User: The target is a peptidase M15A C-terminal domain-containing protein from Gammaproteobacteria: MVQTSADLYQQLINWHKIKHTGECENIPSALSAQYLNQLATLVLLPISKQFGKLTITYGFTSPELSRYIQRYSPSGTAPNLDQHACVEVNTKDMLICDRNGAACDFLVKGYENRMHEVAQYICQYLPFDKLYFYGRNRPIHISVSNKPLGHLQLMKNSKNGRRYPGKKAFDNDAIVLANEL

The starting design is a 73-residue minibinder: SLTREERKLIHAIRIALADIDFILQILKKAGKLSKKTKKKLKKIFKAFKKFFKKNIGDPIIDETLEEIIKVLE

The predicted pose of the binder on its target:
């Protein structure tokens, strides 16, 4: 059975419970919830209908959850990937991420070594903001925005395992770059 | 091929429909959608689906309207 938008939304806000069983609440604000549903409905649902079951490996990260992860798992989100916070604010009412939207990282069942095919589909057909591609066997980072860029960003590993950006492309040029993956 | 302005309009429609889907899910969970109301809204959104498929043909709009209709079932 194909996942529904509601199923995908629930995965976006409950992804952390697999790793941190019941320890931390992860409740989006009303506006963040709207962006999360837009991500689920406009991007993740079409992917699920085309390829099958998605697994969200990294989803919505409230300020509390982000601090928990950084304290107990310091490999948290890279600075240019912090749309996982959506439009949440800190205790001083300042936006944590300066770019509106929502983001997640995901794998597709049966495509765990064929994620380049998923990236190609996204670039061709879906209204995404940013797509960070880490390799054919890695989760895709995908985001939405009210003003989507269609930004495909290839990510590389340094000699010490640190990730850094490689080639990038936008909109129609992203389609061409994706076909090289 | 779609112009930049046409893509912006289509994306605005996609967002509006995704937000309507979300609002309807919230209302349904809160018990605020009677059977009579769901029937009326389902008829309206089925008409919208036909209109957008005929006049715009965007598959994301079509799929989002399917999700709205499912919430109303």
């Amino acid at each position: 059975m194909v996942q529904t938008s509601a199923d995908l939304y629930q995965q976006l806000i409950n992804w952390h419970k697999i790793k941190h069983t019941g320890e931390c609440e992860n409740i989006p604000s009303a506006l963040s919830a709207q962006y999360l549903n837009q991500l689920a409905t406009l991007v993740l649902l079409p992917i699920s209908k085309q390829f099958g079951k998605l697994t969200i490996t990294y989803g919505f990260t409230s300020p509390e959850l982000s601090r928990y992860i950084q304290r107990y798992s310091p490999s948290g989100t890279a600075p240019n990937l912090d749309q996982h916070a959506c439009v949440e604010v800190n205790t001083k009412d300042m936006l944590i991420c300066d770019r509106n939207g929502a983001a997640c990282d995901f794998l597709v069942k049966g495509y765990e070594n064929r994620m380049h095919e998923v990236a190609q589909y996204i670039c061709q057909y879906l209204p995404f903001d940013k797509l960070y591609f880490y390799g054919r066997n890695r989760p895709i980072h995908i985001s939405v925005s009210n003003k989507p860029l269609g930004h495909l960003q290839l990510m590389k590993n340094s000699k010490n395992g640190r990730r850094y950006p490689g080639k990038k492309a936008f909109d129609n040029d992203a389609i061409v770059l994706a076909n090289e993956l | 091929s779609l112009t930049r302005e046409e893509r912006k309009l289509i994306h605005a429609i996609r967002i509006a429909l995704a937000d309507i889907d979300f609002i309807l899910q919230i209302l349904k969970k809160a018990g605020k959608l009677s059977k009579k109301t769901k029937k009326k809204l389902k008829k309206i959104f089925k008409a919208f689906k036909k209109f957008f498929k005929k006049n715009i043909g965007d598959p994301i709009i079509d799929e989002t309207l399917e999700e709205i209709i499912k919430v109303l079932e």

How does it sit on the target?

Model: All structures and outcomes here are computed, with nothing measured experimentally. On binder helix 1, His11 and Arg14 lie against the target's Pro127 loop, while Ile15, Ala18, Asp19 and Phe22 follow the target helix spanning Ala33 to Leu42. On binder helix 3, Ile60, Thr64 and Glu67 meet target Leu42, Thr41 and Leu45, respectively.

User: What does tyrosine in place of His11 do?

Model: His11 rests on target Pro127 and Pro148. The change ranks far worse than the start. No reliable pose emerges, so contacts cannot explain why.

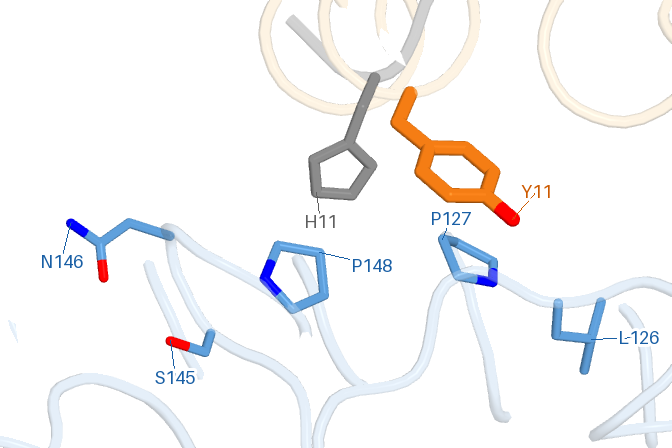
Tyrosine in place of His11 near target Pro127 and Pro148, with the old side chain gray, the new orange and target residues blue. The close-ups each come from a single predicted structure, whose polar contacts are dashed; only those that persist from model to model count as bonds in the text.

User: And glutamate in place of Asp19?

Model: Asp19 hydrogen-bonds to target Gln38. This trial greatly underperforms the start in silico. Glu19 only grazes Gln38, and binder Ala18 loses its contact there. The charge is unchanged, so the extra length probably spoils the bond's geometry.

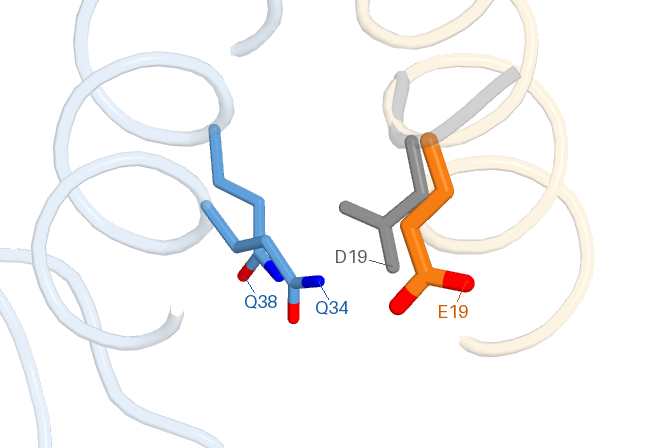
Glutamate in place of Asp19, beside target Gln34 and Gln38.

User: Methionine in place of Ala18, with asparagine in place of Gln25?

Model: Ala18 nestles against target Gln38, Thr41 and Leu42, its backbone bonding to Asn37. Gln25, further along helix 1, brushes target Ser5, Ala6 and Asn37. The pair ranks far lower than the start and has no dependable pose. Methionine may overcrowd the site, though neither change is isolated.

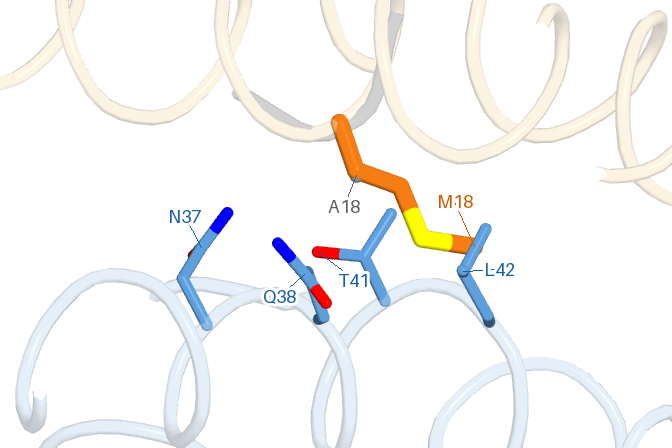
Methionine in place of Ala18, overlaid on the earlier pose near target Gln38, Thr41 and Leu42.

User: Histidine in place of Ile15, with threonine in place of Ala18?

Model: Both original residues lean on target Gln38. Against the start, the result is computed to be strongly unfavorable. Its placement is uncertain. Branched threonine may not fit, or histidine may poorly replace a nonpolar contact.

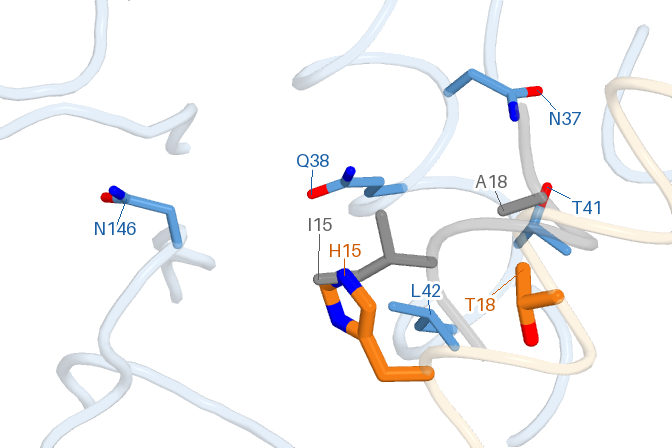
Histidine in place of Ile15 and threonine in place of Ala18, near target Gln38 and Leu42.

User: Lysine in place of Arg7, with valine in place of Ile60?

Model: Arg7, on helix 1, has no lasting target contact, while Ile60 touches target Leu42, Leu126 and Pro127. This trial ranks better, and both changes enter the running best. Lys7 remains free, and Val60 keeps Leu42 and Pro127. The smaller side chain may settle more easily, but the credit cannot be divided.

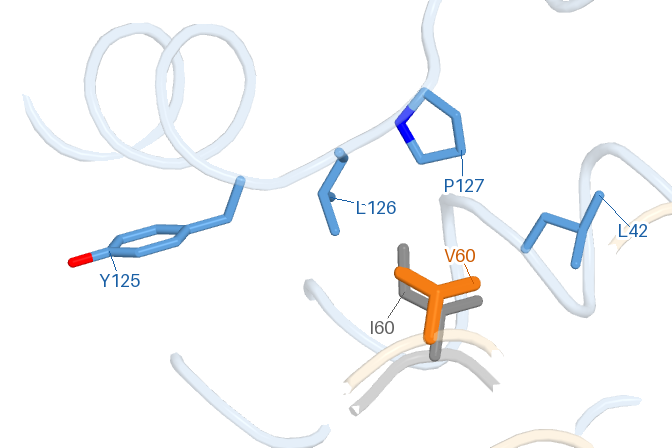
Valine in place of Ile60, near target Leu42, Leu126 and Pro127.

User: Isoleucine in place of Gln25, with tyrosine in place of Val60?

Model: Gln25 skims the target, and Val60 sits against target Leu42 and Pro127. The variant is far inferior by the score, with no trustworthy pose. An aromatic ring may be too large at position 60, although Ile25 could also be responsible.

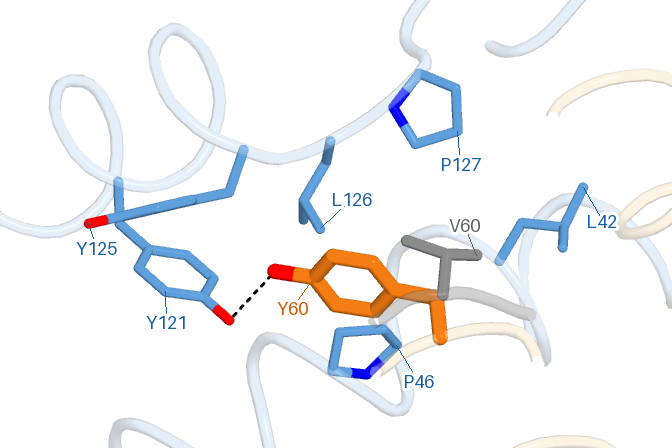
Tyrosine in place of Val60, near target Leu42, Tyr125 and Pro127.

User: Serine in place of Asp19, with methionine in place of Phe22?

Model: Asp19 bonds to target Gln38, and Phe22 covers target Tyr9, Ala33, Gln34 and Asn37. Together the changes rank far lower than the running best. The binder cannot be placed reliably, perhaps because it gives up both a carboxylate and a broad ring.

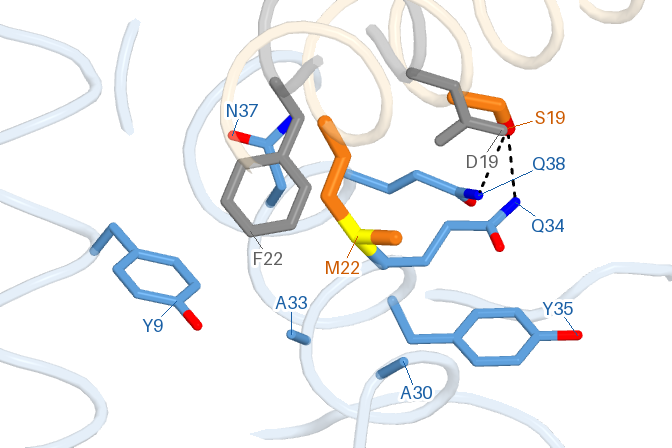
Serine in place of Asp19 and methionine in place of Phe22, near target Tyr9, Gln34 and Gln38.

User: What about serine in place of Asp19 alone?

Model: This isolates the residue bonded to target Gln38. It too ranks far worse, again without a settled pose. Serine may be too short to reach, and since it does such damage alone, the effect of Met22 remains unknown.

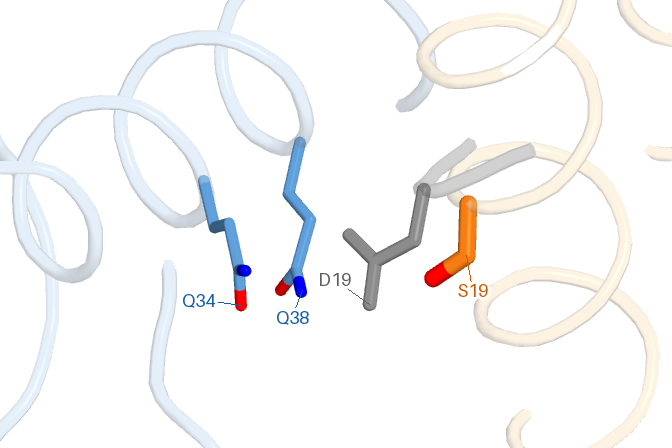
Serine in place of Asp19, beside target Gln34 and Gln38.

User: Asparagine in place of His11, with threonine in place of Asp21?

Model: In the running best, His11 touches target Pro127 and Pro148 and bonds to the Ser145 backbone. Asp21, on helix 1, grazes target Ser5, Asn37 and Thr41. The pair underperforms in silico. Asn11 scarcely reaches the prolines, Thr21 makes no stable contact, and binder Ile15 leaves target Gln38. Losing a ring against the prolines may contribute.

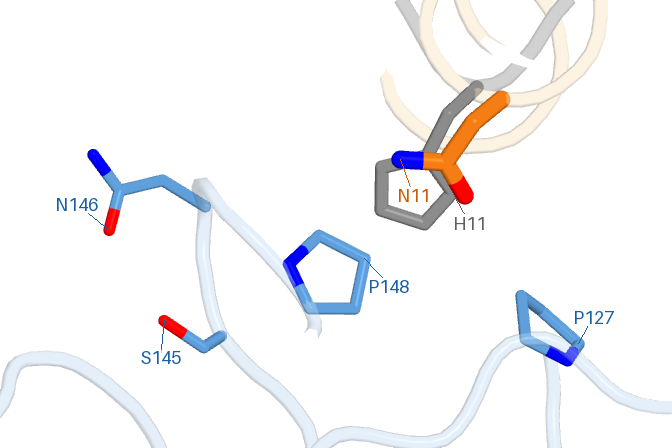
Asparagine in place of His11, near target Pro127, Ser145 and Pro148.

User: Isoleucine in place of Glu63?

Model: Glu63, on helix 3, forms a salt bridge with target Lys49. The change outperforms the running best in silico by a wide margin and is carried forward. Ile63 lies against target Leu45, Pro46 and Lys49, while binder Glu67 trades its own Lys49 bridge for added contact with target Ser5. Covering this nonpolar patch is probably worth more than charge pairs that compete with water.

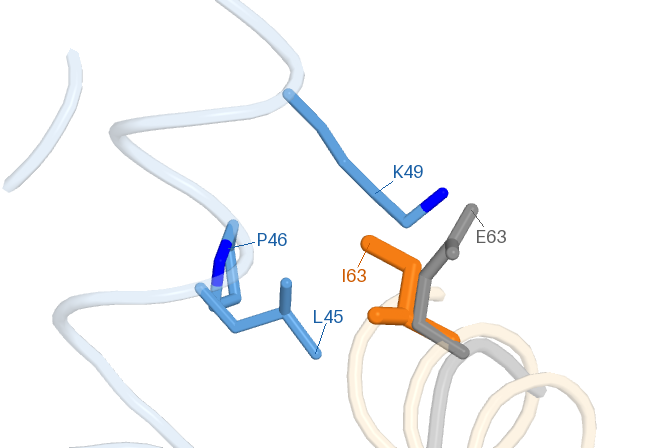
Isoleucine in place of Glu63, beside target Leu45, Pro46 and Lys49.

User: Tryptophan in place of Arg14?

Model: Arg14 lies across target Leu42 and Pro127. Tryptophan is computed to be highly unfavorable. It touches the same residues, while binder His11 loses target Pro127 and Ser145. The rigid bulk may fit awkwardly, but the contacts give no clear explanation.

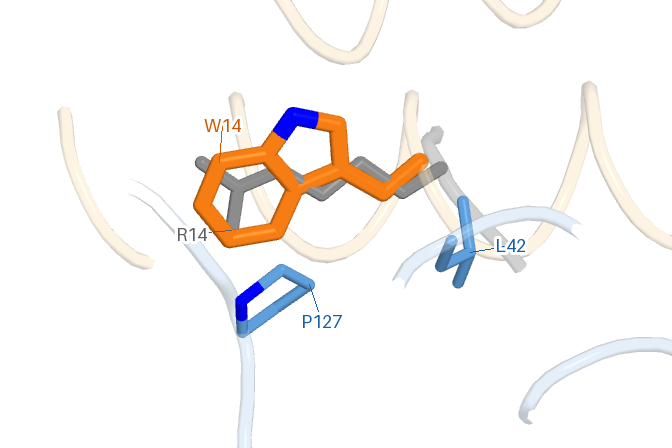
Tryptophan in place of Arg14, beside target Leu42 and Pro127.

User: Aspartate in place of Arg14, with methionine in place of Gln25?

Model: Arg14 spans target Leu42 and Pro127, and Gln25 now hydrogen-bonds to target Ser5. This trial ranks far worse. Asp14 keeps only Leu42, Met25 loses the bond, and binder Glu67 loses part of its hold on Ser5. Either a short acid on nonpolar surface or the loosening around Ser5 could account for it.

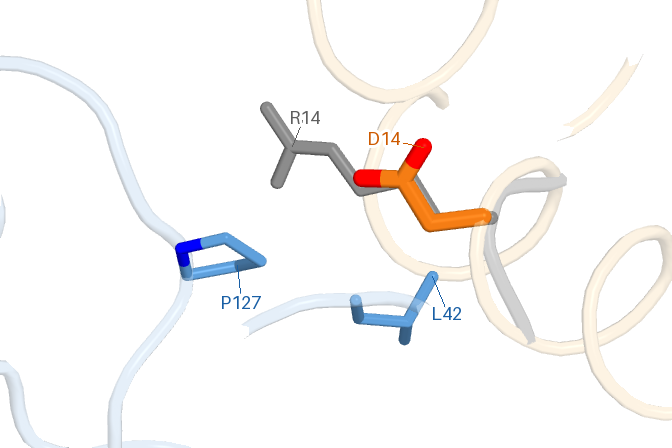
Aspartate in place of Arg14, beside target Leu42 and Pro127.

User: Histidine in place of Asp19?

Model: Asp19 still bonds to target Gln38. Histidine is inferior by the score. It rests on target Gln34 instead, and binder Ala18 loses Gln38 too. As with glutamate and serine, the likely cost is the missing Gln38 bond.

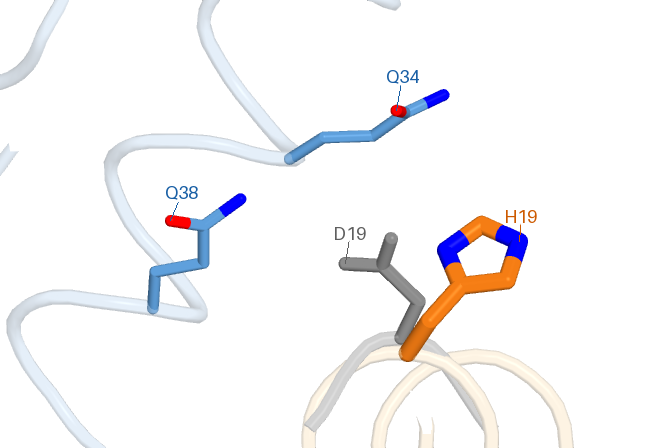
Histidine in place of Asp19, beside target Gln34 and Gln38.

User: Leucine in place of both Phe22 and Glu67?

Model: Phe22 covers the patch around target Tyr9, while Glu67 bonds to target Ser5 and touches Leu45. The variant ranks much lower, and its pose is unresolved. Leucine offers neither an aromatic face nor side-chain hydrogen bonds, and either loss might matter.

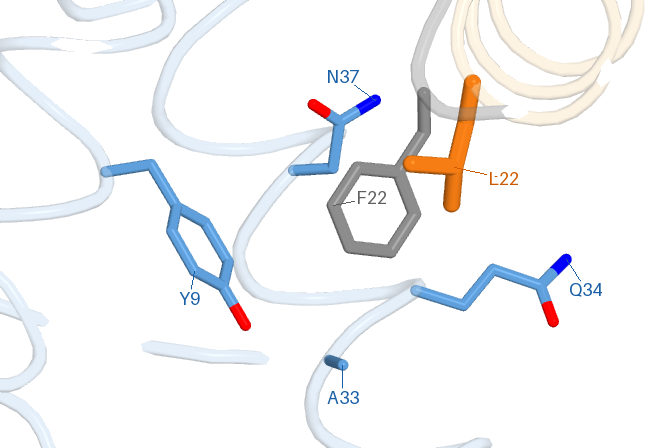
Leucine in place of Phe22, near target Tyr9, Ala33, Gln34 and Asn37.

User: Glutamine in place of Arg14, with asparagine in place of Asp21?

Model: Arg14 contacts target Leu42 and Pro127, and Asp21 now bonds to target Ser5. The pair ranks higher and becomes the running best. Both new residues keep those contacts. Binder Lys7 gains a bond to target Asn172, and binder Asp19 one to target Gln34, although His11 lets go of target Pro127 and Ser145. Neutral amides may be easier to bury than charges, but neither change is tested alone.

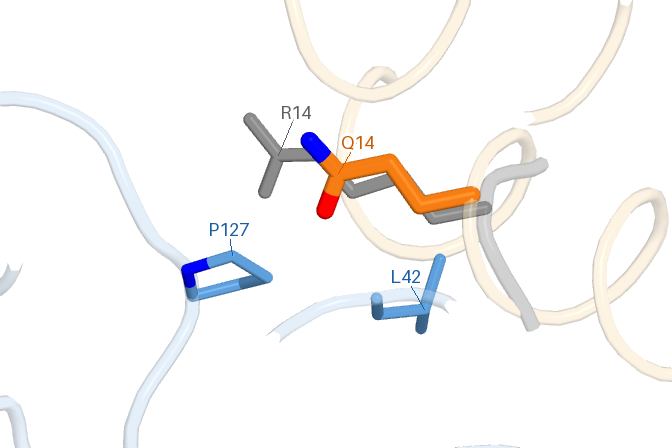
Glutamine in place of Arg14, beside target Leu42 and Pro127.

User: How does tyrosine in place of His11 fare on this design?

Model: His11 now rests on target Asn146 and Pro148. The trial ranks about level, so histidine stays. Tyr11 touches target Pro127 and Pro148 and bonds to the Ser145 backbone, and binder Ile15 reaches target Leu42. This change is very costly in the starting design, so its effect appears to depend on the surrounding sequence.

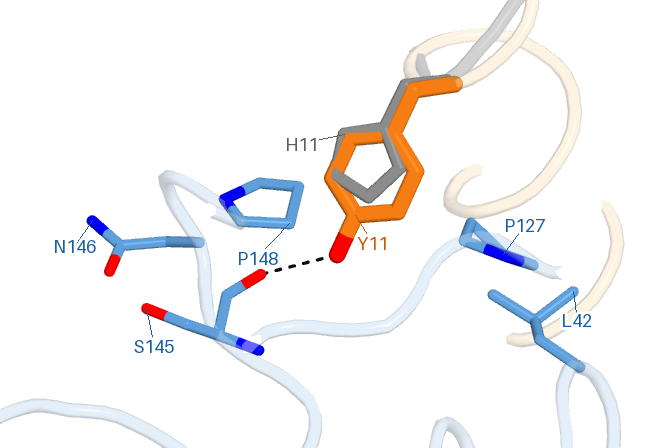
Tyrosine in place of His11, near target Leu42, Pro127, Ser145 and Pro148.

User: And tyrosine in place of His11, with isoleucine in place of Pro59?

Model: His11 sits as before, and Pro59, on helix 3, brushes target Tyr125. The ranking is essentially unchanged, and neither change is kept. Tyr11 repeats its contacts and Ile59 settles on Tyr125, but binder Lys7 loses its bond to target Asn172, and binder Gln25 and Glu67 each lose one to target Ser5. Gains and losses may cancel.

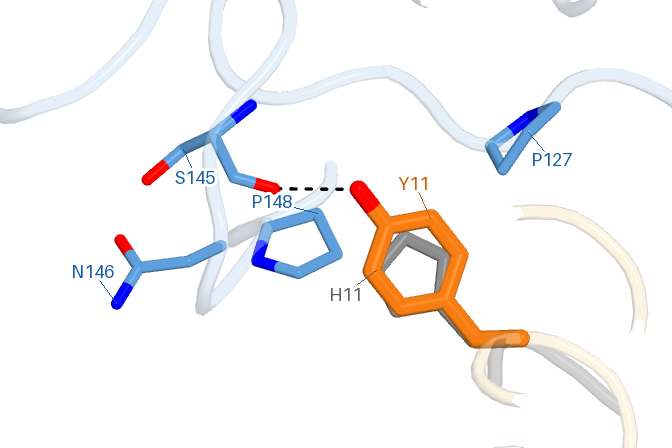
Tyrosine in place of His11, near target Pro127, Ser145, Asn146 and Pro148.

User: Which design is best overall?

Model: The one carrying Lys7, Gln14, Asn21, Val60 and Ile63 ranks far better than the start, with a confidently predicted interface: SLTREEKKLIHAIQIALADINFILQILKKAGKLSKKTKKKLKKIFKAFKKFFKKNIGDPVIDITLEEIIKVLE

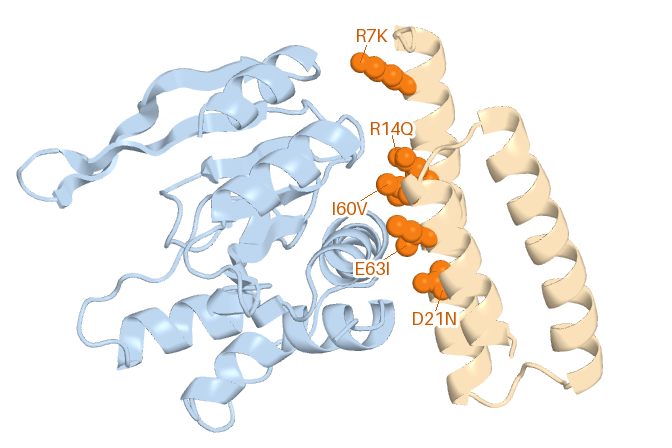
The final complex, with the target pale blue, the binder pale orange and side chains that differ from the start as orange spheres.

User: What does this target want from a binder?

Model: The predictions most clearly favor nonpolar isoleucine at binder position 63, over target Leu45 and Pro46, and aspartate at 19, bonded to target Gln38. From paired changes, and so less certainly, they favor tiny Ala18, aromatic Phe22, nonpolar Ile15, compact Val60 and neutral amides at 14 and 21. Polar side chains at 21, 25 and 67 supply bonds to target Ser5, and histidine at 11 suits the target's Pro148 loop, with tyrosine tolerated only in some backgrounds.

They argue against replacing Asp19 or putting tryptophan at 14 and, more tentatively, against an acid at 14 or extra bulk at 18 and 60.